# Mutations in an antibody Fv modelled against bacterial purine nucleoside phosphorylase

Target, a bacterial purine nucleoside phosphorylase: MIFDFSDKINQNGLKLIFSNAEESSILTKKSIVSMVQTHSTNIEMVNNKKLAYSNVDGIFSCNKNYALQVKTADCLPIFFVHEHENIFGVIHAGWKGLKNGIISKSSNLLKNHINDFNEITAFIGPSISQKNYEVKNEFIDYFGNKFIDKVEDKFFCNLKGVASSQLQKIGVKNIIDCNQCTYENNNYHSYRRNKTSKRMTGLIYYE

Starting Fv: VH: EVQLVESGGVLVKPGGSLKLSCAASGFTFSRYSMSWVRQTPEKRLEWVATIKSRRNKTYYTDDVKGRFTVSRDNARNNLFLQMSHLRSEDTGIYYCSRLNPGDVLEFWGRGTTLTVSS VL: DIQMTQSPTSLSVSVGETVTITCRISENVRLFVAWYQQKEGKSPQLLVYAADILEDGVPSRFSGSGSGTQYSLKINSLQSEDFGNYYCQHNYKYPWTFGGGTKVEIK

Folding the sequences together gives this model.
């Protein structure tokens, strides 16, 4: 099944899709750049000679001939596009990456290519919603009370809210949330729902 | 070291015209958006105008639209504010400021004083 | 235009006291708030941006907080060099506007 979010970003030729299928190579004719994601804050600029990056949770490209891939099952896939420059990217942001500064590191990379962050759009793809992301109270120390909801004796973390706040702090004003919960919608793979080893494949590319 | 030095502020009669300049040094001027901010005699701060680094796109506060023009000379590292139809309420200290990519007024010049009085 | 109401208008305080300045804003500005200090006869200087990020070189006794429509600047253990005027500002959308200022002076 393919979930197409391309029309959420008003940009000519842009494709932004997710699939729950096992095989990702049939989703596009473009060369696919992939990551072995480790919940790190490691980010790479795509090299024209390299299509796979180990121990990397974010990839950016200045070459629109590549498709950029992310794998998720509840963690936030965050896509970056620019209105005019030929730079785009995706990061995999779970609670560890968010706590340890993957969005801030993305800002440092973007500053080398972009002079005005008002022209960036950040898109948060399908991920786990606050009401389904139960955590321990130590998350209050990580992200503060603002993003933690206490319901009876349980705590629930708003990872999308954390990410949006961090994106705003680096100067990104245009933040789009697809408003899809991977836990609630059974068509998405969710680790939190059933401990699956399966992953959603997210792709961003230009046709 | 980032340096911003404004000049050209003088006494001008109402209805007059004046061009302010801001000389920039210590950074790659063409990469940064720039703003003018004024401070009234009552010590209020008012954003006046912004010129973006990309395509020289400009923005103005409402009460100066049609009277003020912000411009830049990237070859000579100068920011300008051309003012016309000056009013007594335009009196104040005019600062130029360098913006970061998130539009924060990060570095401010020393200011130049404009007085509009008959 | 987004209106920014800064309180108090002035404070008389002694060195070593803690000061809190509040900025109430007419709409949600999504953390796009900065704070400036202006000492007598000087230009404004950035203290805090993005609501709570301290500008490089600003002493850690300054801190920002808030969200939505209410933001604050706090000065812990105020020093003699901290007397002056303080302004909040939003850069969320044009036109950008400033608060009316808070004068912090020696008691």
């Amino acid at each position: 099944m393919i979930f197409d979010f391309s029309d959420k970003i008003n940009q000519n030729g842009l494709k932004l899709i997710f699939s729950n299928a096992e095989e990702s190579s049939i989703l596009t004719k473009k060369s696919i750049v992939s990551m072995v994601q480790t919940h790190s804050t490691n980010i790479e600029m795509v090299n024209n000679k390299k299509l796979a990056y180990s121990n990397v949770d974010g990839i950016f490209s200045c070459n629109k001939n590549y498709a950029l891939q992310v794998k998720t099952a509840d963690c936030l896939p965050i896509f970056f596009v620019h209105e005019h420059e030929n730079i785009f990217g995706v990061i995999h942001a779970g609670w560890k990456g968010l706590k340890n500064g993957i969005i801030s590191k993305s800002s440092n990379l973007l500053k080398n290519h972009i002079n005005d962050f008002n022209e960036i759009t950040a898109f948060i793809g399908p991920s786990i919603s606050q009401k389904n992301y139960e955590v321990k109270n130590e998350f209050i120390d990580y992200f503060g009370n603002k993003f933690i909801d206490k319901v009876e004796d349980k705590f629930f973390c708003n990872l999308k809210g954390v990410a949006s706040s961090q994106l705003q702090k680096i100067g990104v004003k245009n933040i789009i949330d697809c408003n899809q919960c991977t836990y609630e919608n059974n068509n998405y793979h969710s680790y939190r729902r059933n401990k699956t080893s399966k992953r959603m494949t997210g792709l961003i590319y230009y046709e | 070291e980032v340096q911003l030095v404004e000049s050209g502020g003088v006494l001008v009669k109402p209805g007059g015209s004046l061009k302010l300049s801001c000389a920039a040094s210590g950074f790659t001027f063409s990469r940064y958006s720039m703003s003018w901010v004024r401070q009234t005699p009552e010590k209020r701060l008012e954003w006046v105008a912004t010129i973006k680094s990309r395509r020289n796109k400009t923005y103005y506060t409402d009460d100066v639209k049609g009277r003020f023009t912000v411009s830049r000379d990237n070859a000579r590292n100068n920011l300008f504010l051309q003012m016309s139809h000056l009013r007594s309420e335009d009196t104040g200290i005019y600062y130029c400021s360098r913006l970061n990519p998130g539009d924060v007024l990060e570095f401010w010049g020393r200011g130049t004083t404009l007085t509009v009085s008959s | 235009d987004i209106q920014m109401t800064q309180s108090p208008t002035s404070l008389s305080v002694s060195v070593g006291e803690t000061v809190t300045i509040t900025c109430r804003i007419s709409e949600n500005v999504r953390l796009f708030v900065a704070w400036y200090q202006q000492k007598e006869g000087k230009s404004p200087q950035l203290l805090v941006y993005a609501a709570d990020i301290l500008e490089d070189g600003v002493p850690s006794r300054f801190s920002g907080s808030g969200s939505g429509t209410q933001y604050s600047l706090k000065i812990n253990s105020l020093q003699s060099e901290d007397f002056g005027n303080y302004y909040c500002q939003h850069n969320y959308k044009y036109p950008w506007t400033f608060g009316g200022g808070t004068k912090v002076e020696i008691k």

The site spans three stretches of the target: a strand and loop from H82 to E85, helix and loop residues from K111 to E119, and a helix and loop from S165 to K173. Initially, VH faces the first two, which carry several acidic side chains, and VL faces the third, which includes target K169 and K173. Numbering is sequential along each chain.

All structures and binding effects here are model predictions, and experiments could show something different. Each trial is compared with the parent sequence, meaning the best design up to that point.

## CDR-H2 and the light-chain contact surface

Trial 1 makes VH R55->L in CDR-H2, and predicted binding is weaker. The arginine lies against target H84 and hydrogen-bonds to it, whereas leucine keeps no lasting contact. Neighbouring VH R54 picks up a hydrogen bond to H84 but loses its salt bridge to target E85. A short hydrocarbon side chain seems poorly suited to this polar, acidic loop.

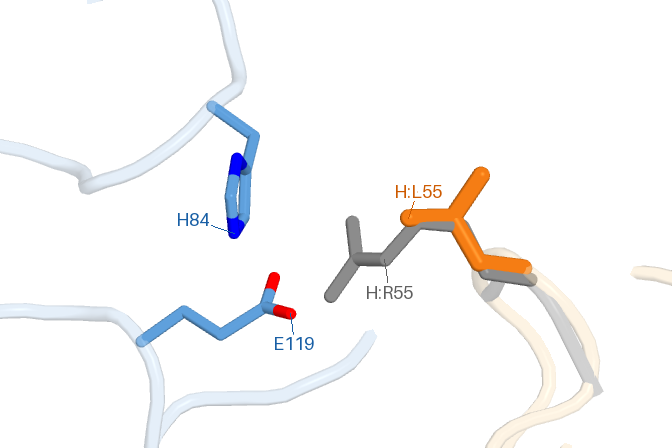
VH R55->L near target H84 and E119, with the old side chain in gray, the new one in orange and target residues in blue. The close-ups each come from a single predicted structure, whose polar contacts are dashed; the text counts only contacts that most of the models share.

In trial 2, VL F32->L in CDR-L1 gives much weaker predicted binding. The phenylalanine rests across target Q168, G171 and K173, while the leucine variant has no reliable docked position whose contacts could be compared. Glycine leaves the backbone exposed, so a broad, flat ring plausibly covers this surface in a way that a branched side chain cannot.

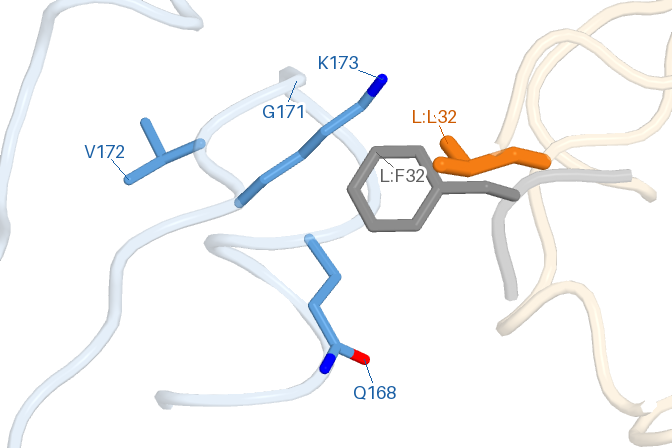
VL F32->L beside target Q168, G171, V172 and K173.

Trial 3 combines VH S53->I + VH R54->K + VL A50->G, and predicted binding is far weaker. Isoleucine presses against target N115, which serine only grazes. Lysine keeps the salt bridge to target E85 but lacks the arginine's contacts with H84 and E119. In CDR-L2, glycine gives up most of the alanine's contact with target K169, against which VL D52 now settles.

VH R31 also loses its hydrogen bonds to target N115 and the K111 backbone, and VH R55 loses its bond to target H84. The trial cannot assign these losses to any one mutation.

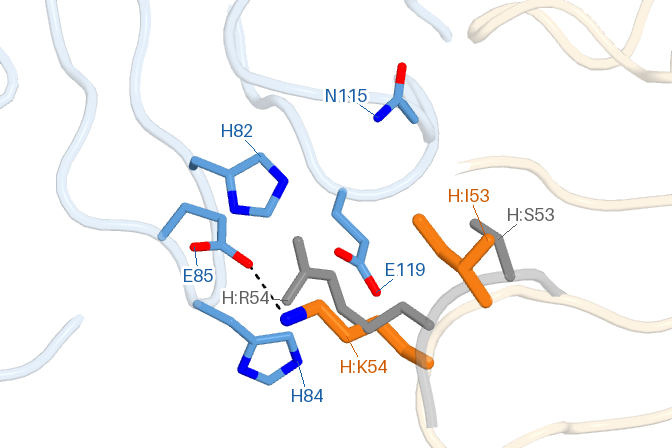
VH R54->K and VH S53->I with target H82, H84, E85, N115 and E119.

## CDR-H3, CDR-L3 and CDR-L1

With VH P101->D in trial 4, predicted binding becomes much weaker. This CDR-H3 proline sits against target F117, and the two residues share a backbone hydrogen bond. The aspartate variant cannot be placed on the target with confidence. One likely problem is a negative charge beside an aromatic ring, in a region where VH D103 is already close to target D116.

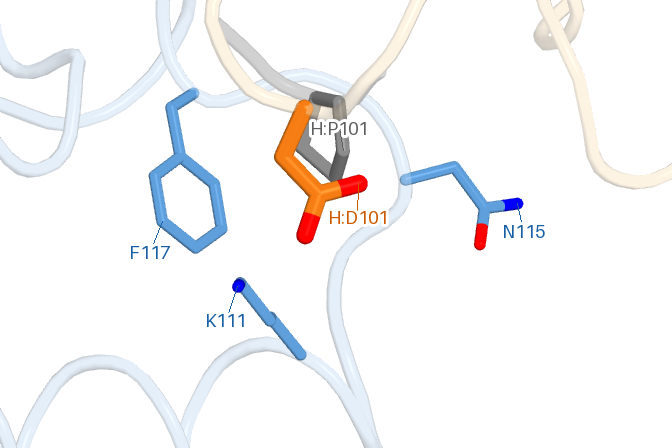
VH P101->D, with the variant laid onto the earlier design's pose, near target K111, N115 and F117.

Trial 5 introduces VL N91->Y in CDR-L3, and predicted binding is stronger. Both residues hydrogen-bond to target K173 through their backbone, so the contacts do not explain the gain. The ring may support the surrounding binder loops, though that is conjecture. VL Y91 enters the parent sequence.

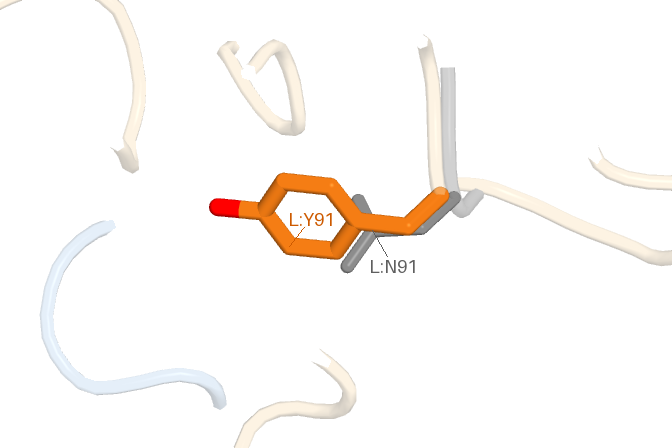
VL N91->Y, with no target residue close enough to be drawn.

VL L31->P, in trial 6, leaves predicted binding far weaker. Leucine lies along the target helix at S165 and K169, while proline touches Q168 and K169 and no longer reaches S165. VL F32 loses contact with target G171, and VL R30 comes near the like charge of target K146. Proline's restricted backbone may reshape CDR-L1 and disturb the residues on either side.

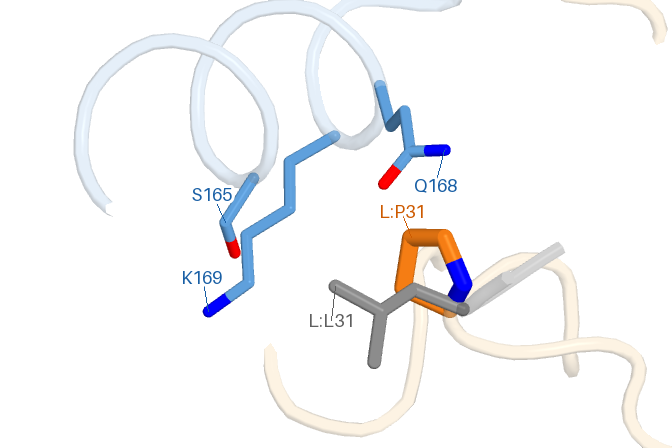
VL L31->P against target S165, Q168 and K169.

## The basic residues of CDR-H2

Trial 7 tests VH R54->K alone, and predicted binding is stronger. Lysine retains the salt bridge to target E85 and gives up the arginine's contacts with H84 and E119. VH R55 now pairs with both target glutamates and VH K57 pairs with E119, although VH R31 no longer rests against target N115.

The slimmer lysine appears to let its neighbours share the acidic patch. The result also suggests that the loss in trial 3 came from the other mutations or from the combination. VH K54 is carried forward.

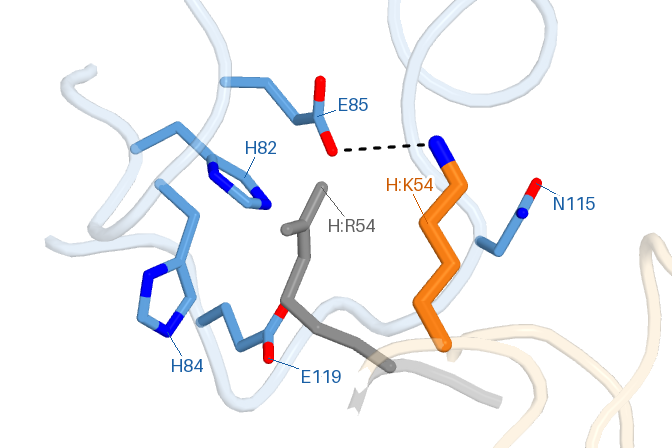
VH R54->K among target H82, H84, E85, N115 and E119.

For VH K57->P in trial 8, predicted binding is weaker. The lysine's salt bridge to target E119 disappears, and proline makes no stable contact in its place. The lost charge pair is the simplest explanation, although a backbone effect is also possible.

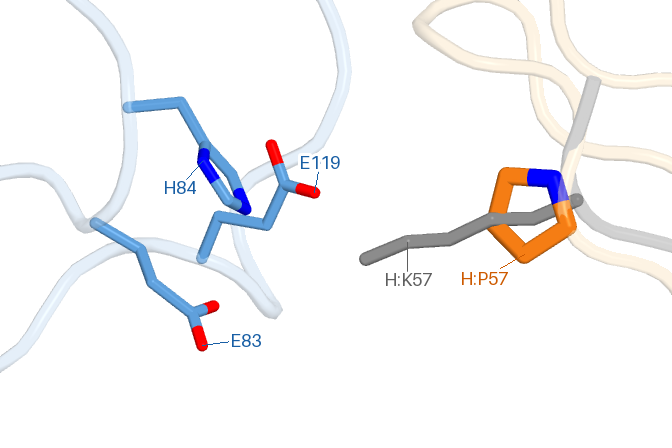
VH K57->P near target E83, H84 and E119.

## The periphery and the contacts around target N115

Trial 9 applies VH E106->D + VL R30->G + VL E55->A, giving stronger predicted binding. VH position 106 and VL position 55 have no persistent target contact before or after. VL R30 only brushes target Q168 and K173, and glycine keeps a faint contact with Q168. Elsewhere, VH R31 and VH S53 gain hydrogen bonds to target N115, and the VL L31 backbone gains one to target Q168.

Removing an arginine near target lysines could relieve repulsion, and glycine could let CDR-L1 settle closer. No mutation is isolated here, however, and all three join the parent sequence together.

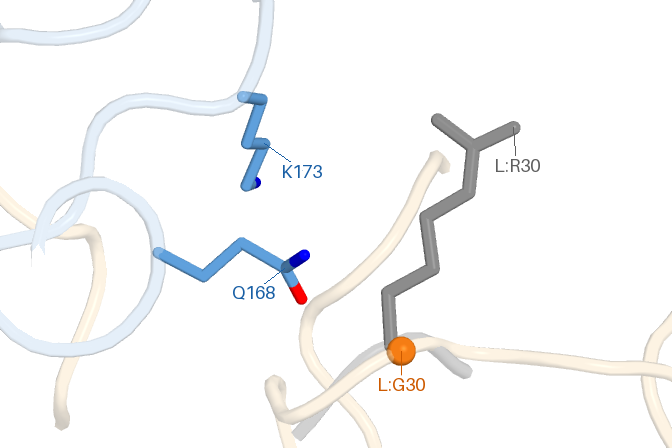
VL R30->G beside target Q168 and K173.

In trial 10, VH S53->A leaves predicted binding about the same. Alanine replaces the serine's hydrogen bond to target N115 with simple close contact, and VH R31 also loses its bond to N115. These bonds apparently add little net benefit, or the new contact compensates for them. The parent sequence keeps serine.

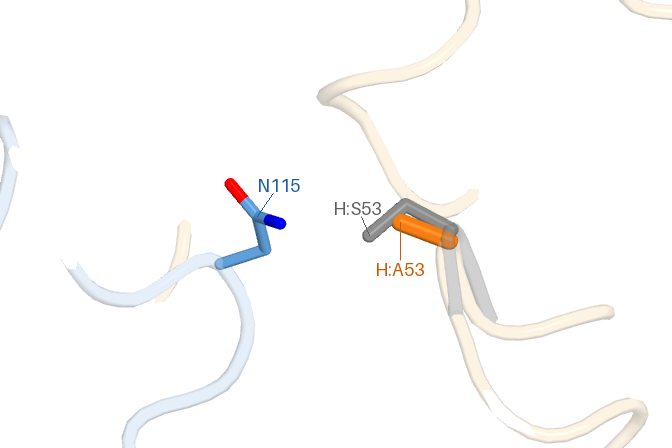
VH S53->A next to target N115.

Trial 11, VH P101->I, produces no appreciable change in predicted binding. Isoleucine keeps the proline's contacts with target N115 and F117, including the backbone hydrogen bond, and extends to K111, I114 and D116. Meanwhile, VH K52 no longer lies snugly against target D116. Together with trial 4, this suggests that nonpolar character matters more here than the proline ring, and that wider contact need not help. Proline is retained.

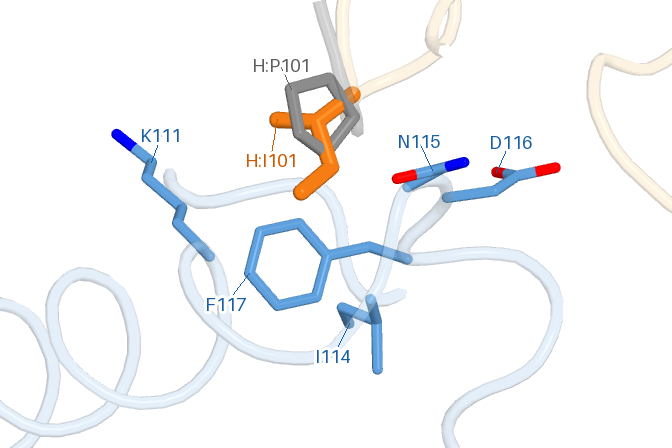
VH P101->I with target K111, I114, N115, D116 and F117.

## Combinations across the heavy- and light-chain loops

Trial 12 restores starting residues with VH K54->R + VH D106->E + VL Y91->N, and predicted binding is weaker. The arginine still pairs with target E85, the glutamate stays clear of the target, and the asparagine keeps the backbone bond to target K173. The losses are indirect: VH S53 releases target N115, and VH K57 releases target E119. This agrees with trials 5 and 7, but leaves the role of VH position 106 unresolved.

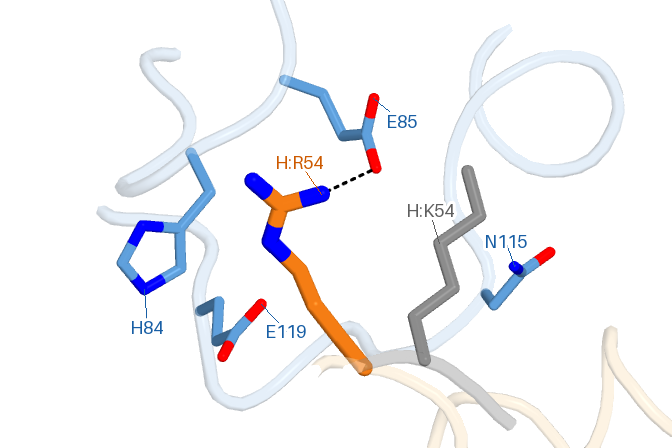
VH K54->R near target H84, E85, N115 and E119.

Under VH R55->E + VH P101->R + VL Y91->W, in trial 13, predicted binding is much weaker. Glutamate loses the arginine's contact with target H84 and its salt bridges to E85 and E119. The new CDR-H3 arginine preserves the proline's contacts and adds a hydrogen bond to the target I114 backbone, while tryptophan maintains the backbone bond to target K173. Charge reversal facing the acidic patch is a likely cause, consistent with trial 1, but the other mutations may contribute.

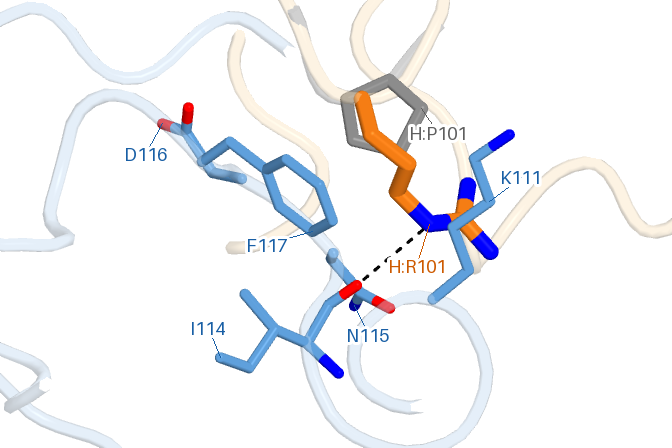
VH P101->R with target K111, I114, N115, D116 and F117.

Trial 14 brings together VH K52->L + VH K54->N + VH G102->S, and the result is far weaker predicted binding. The salt bridges from VH K52 to target D116 and from VH K54 to target E85 vanish, as does the glycine's marginal contact with target G171. None of the replacements holds on to the target.

The Fv also shifts position, breaking the links from VH S53 to target N115 and from VH K57 to target E119. VH D103 moves away from the like charge of target D116, but any relief is insufficient. The loss of positive charge in CDR-H2 probably matters, though the mutations cannot be separated.

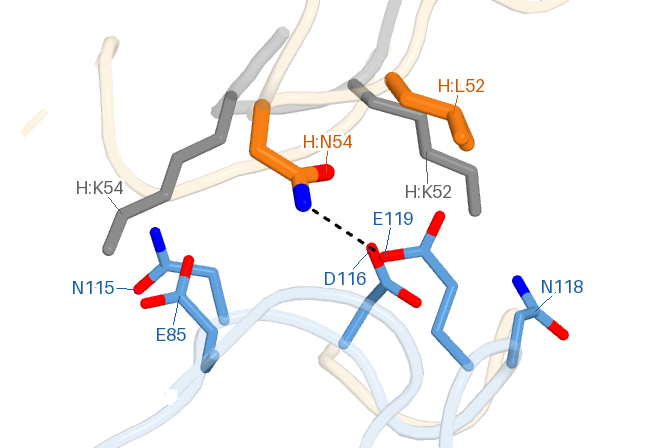
VH K54->N and VH K52->L with target E85, N115, D116, N118 and E119.

In trial 15, VH K57->M + VH D103->N + VL L31->Q makes predicted binding much weaker. Methionine cannot form the salt bridge to target E119. Asparagine turns an unfavourable approach to target D116 into a hydrogen bond, but forfeits the aspartate's hydrogen bond to N118 and salt bridge to K173. Glutamine keeps the leucine's contacts with target Q168 while losing S165 and K169.

VL Y92 gains contact with target K173, but VH K54 and VH R55 both release target E85, and VH S53 releases target N115. With losses so widespread, no single mutation can be blamed.

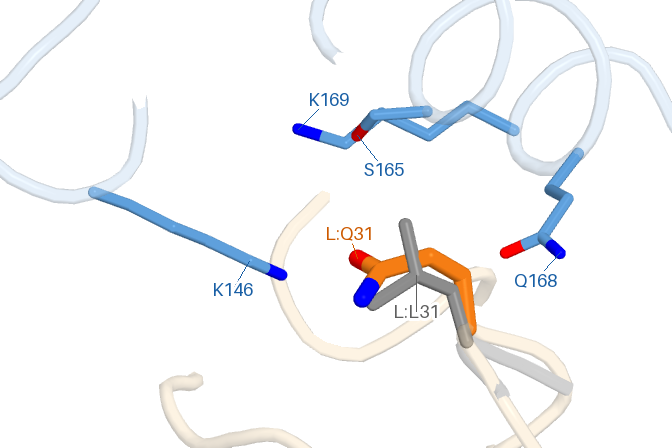
VL L31->Q near target K146, S165, Q168 and K169.

## The resulting design

The best design is the one from trial 9, carrying VH R54->K + VH E106->D + VL R30->G + VL N91->Y + VL E55->A. Its predicted binding is far stronger than that of the starting Fv, and its interface is modelled with confidence.

Final Fv: VH: EVQLVESGGVLVKPGGSLKLSCAASGFTFSRYSMSWVRQTPEKRLEWVATIKSKRNKTYYTDDVKGRFTVSRDNARNNLFLQMSHLRSEDTGIYYCSRLNPGDVLDFWGRGTTLTVSS VL: DIQMTQSPTSLSVSVGETVTITCRISENVGLFVAWYQQKEGKSPQLLVYAADILADGVPSRFSGSGSGTQYSLKINSLQSEDFGNYYCQHYYKYPWTFGGGTKVEIK

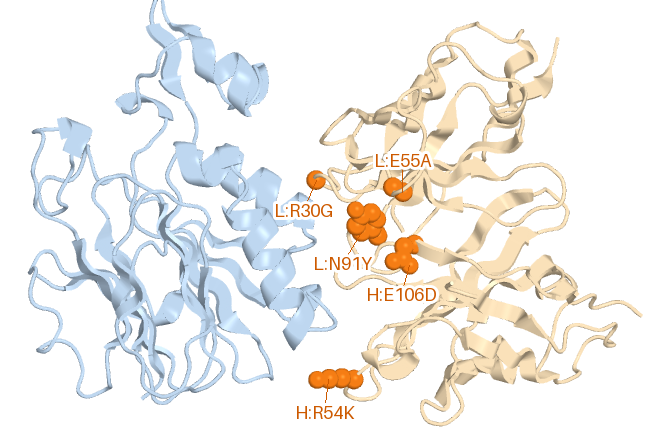
The whole final complex, with the target in pale blue, the binder in pale orange and side chains that differ from the start as orange spheres.

## What the target asks of a binder

The predictions favor a positively charged CDR-H2 facing the target's acidic residues: VH K52 at D116, VH K54 at E85, VH R55 at H84, E85 and E119, and VH K57 at E119. Lysine does better than arginine at VH position 54. Beside target F117, VH position 101 suits a nonpolar residue, either proline or isoleucine. VH position 53 accepts serine or alanine at target N115.

On the light-chain side, the predictions favor aromatic VL F32 over target Q168, G171 and K173, nonpolar VL L31 along the helix, and tyrosine over asparagine at VL position 91. The design also keeps VL D52 paired with target K169 and VH D103 with target K173, although neither is tested alone.

The changes to avoid, on these predictions, are proline at VL 31 or VH 57, leucine at VL 32, aspartate at VH 101, and removal or reversal of the positive charges in CDR-H2.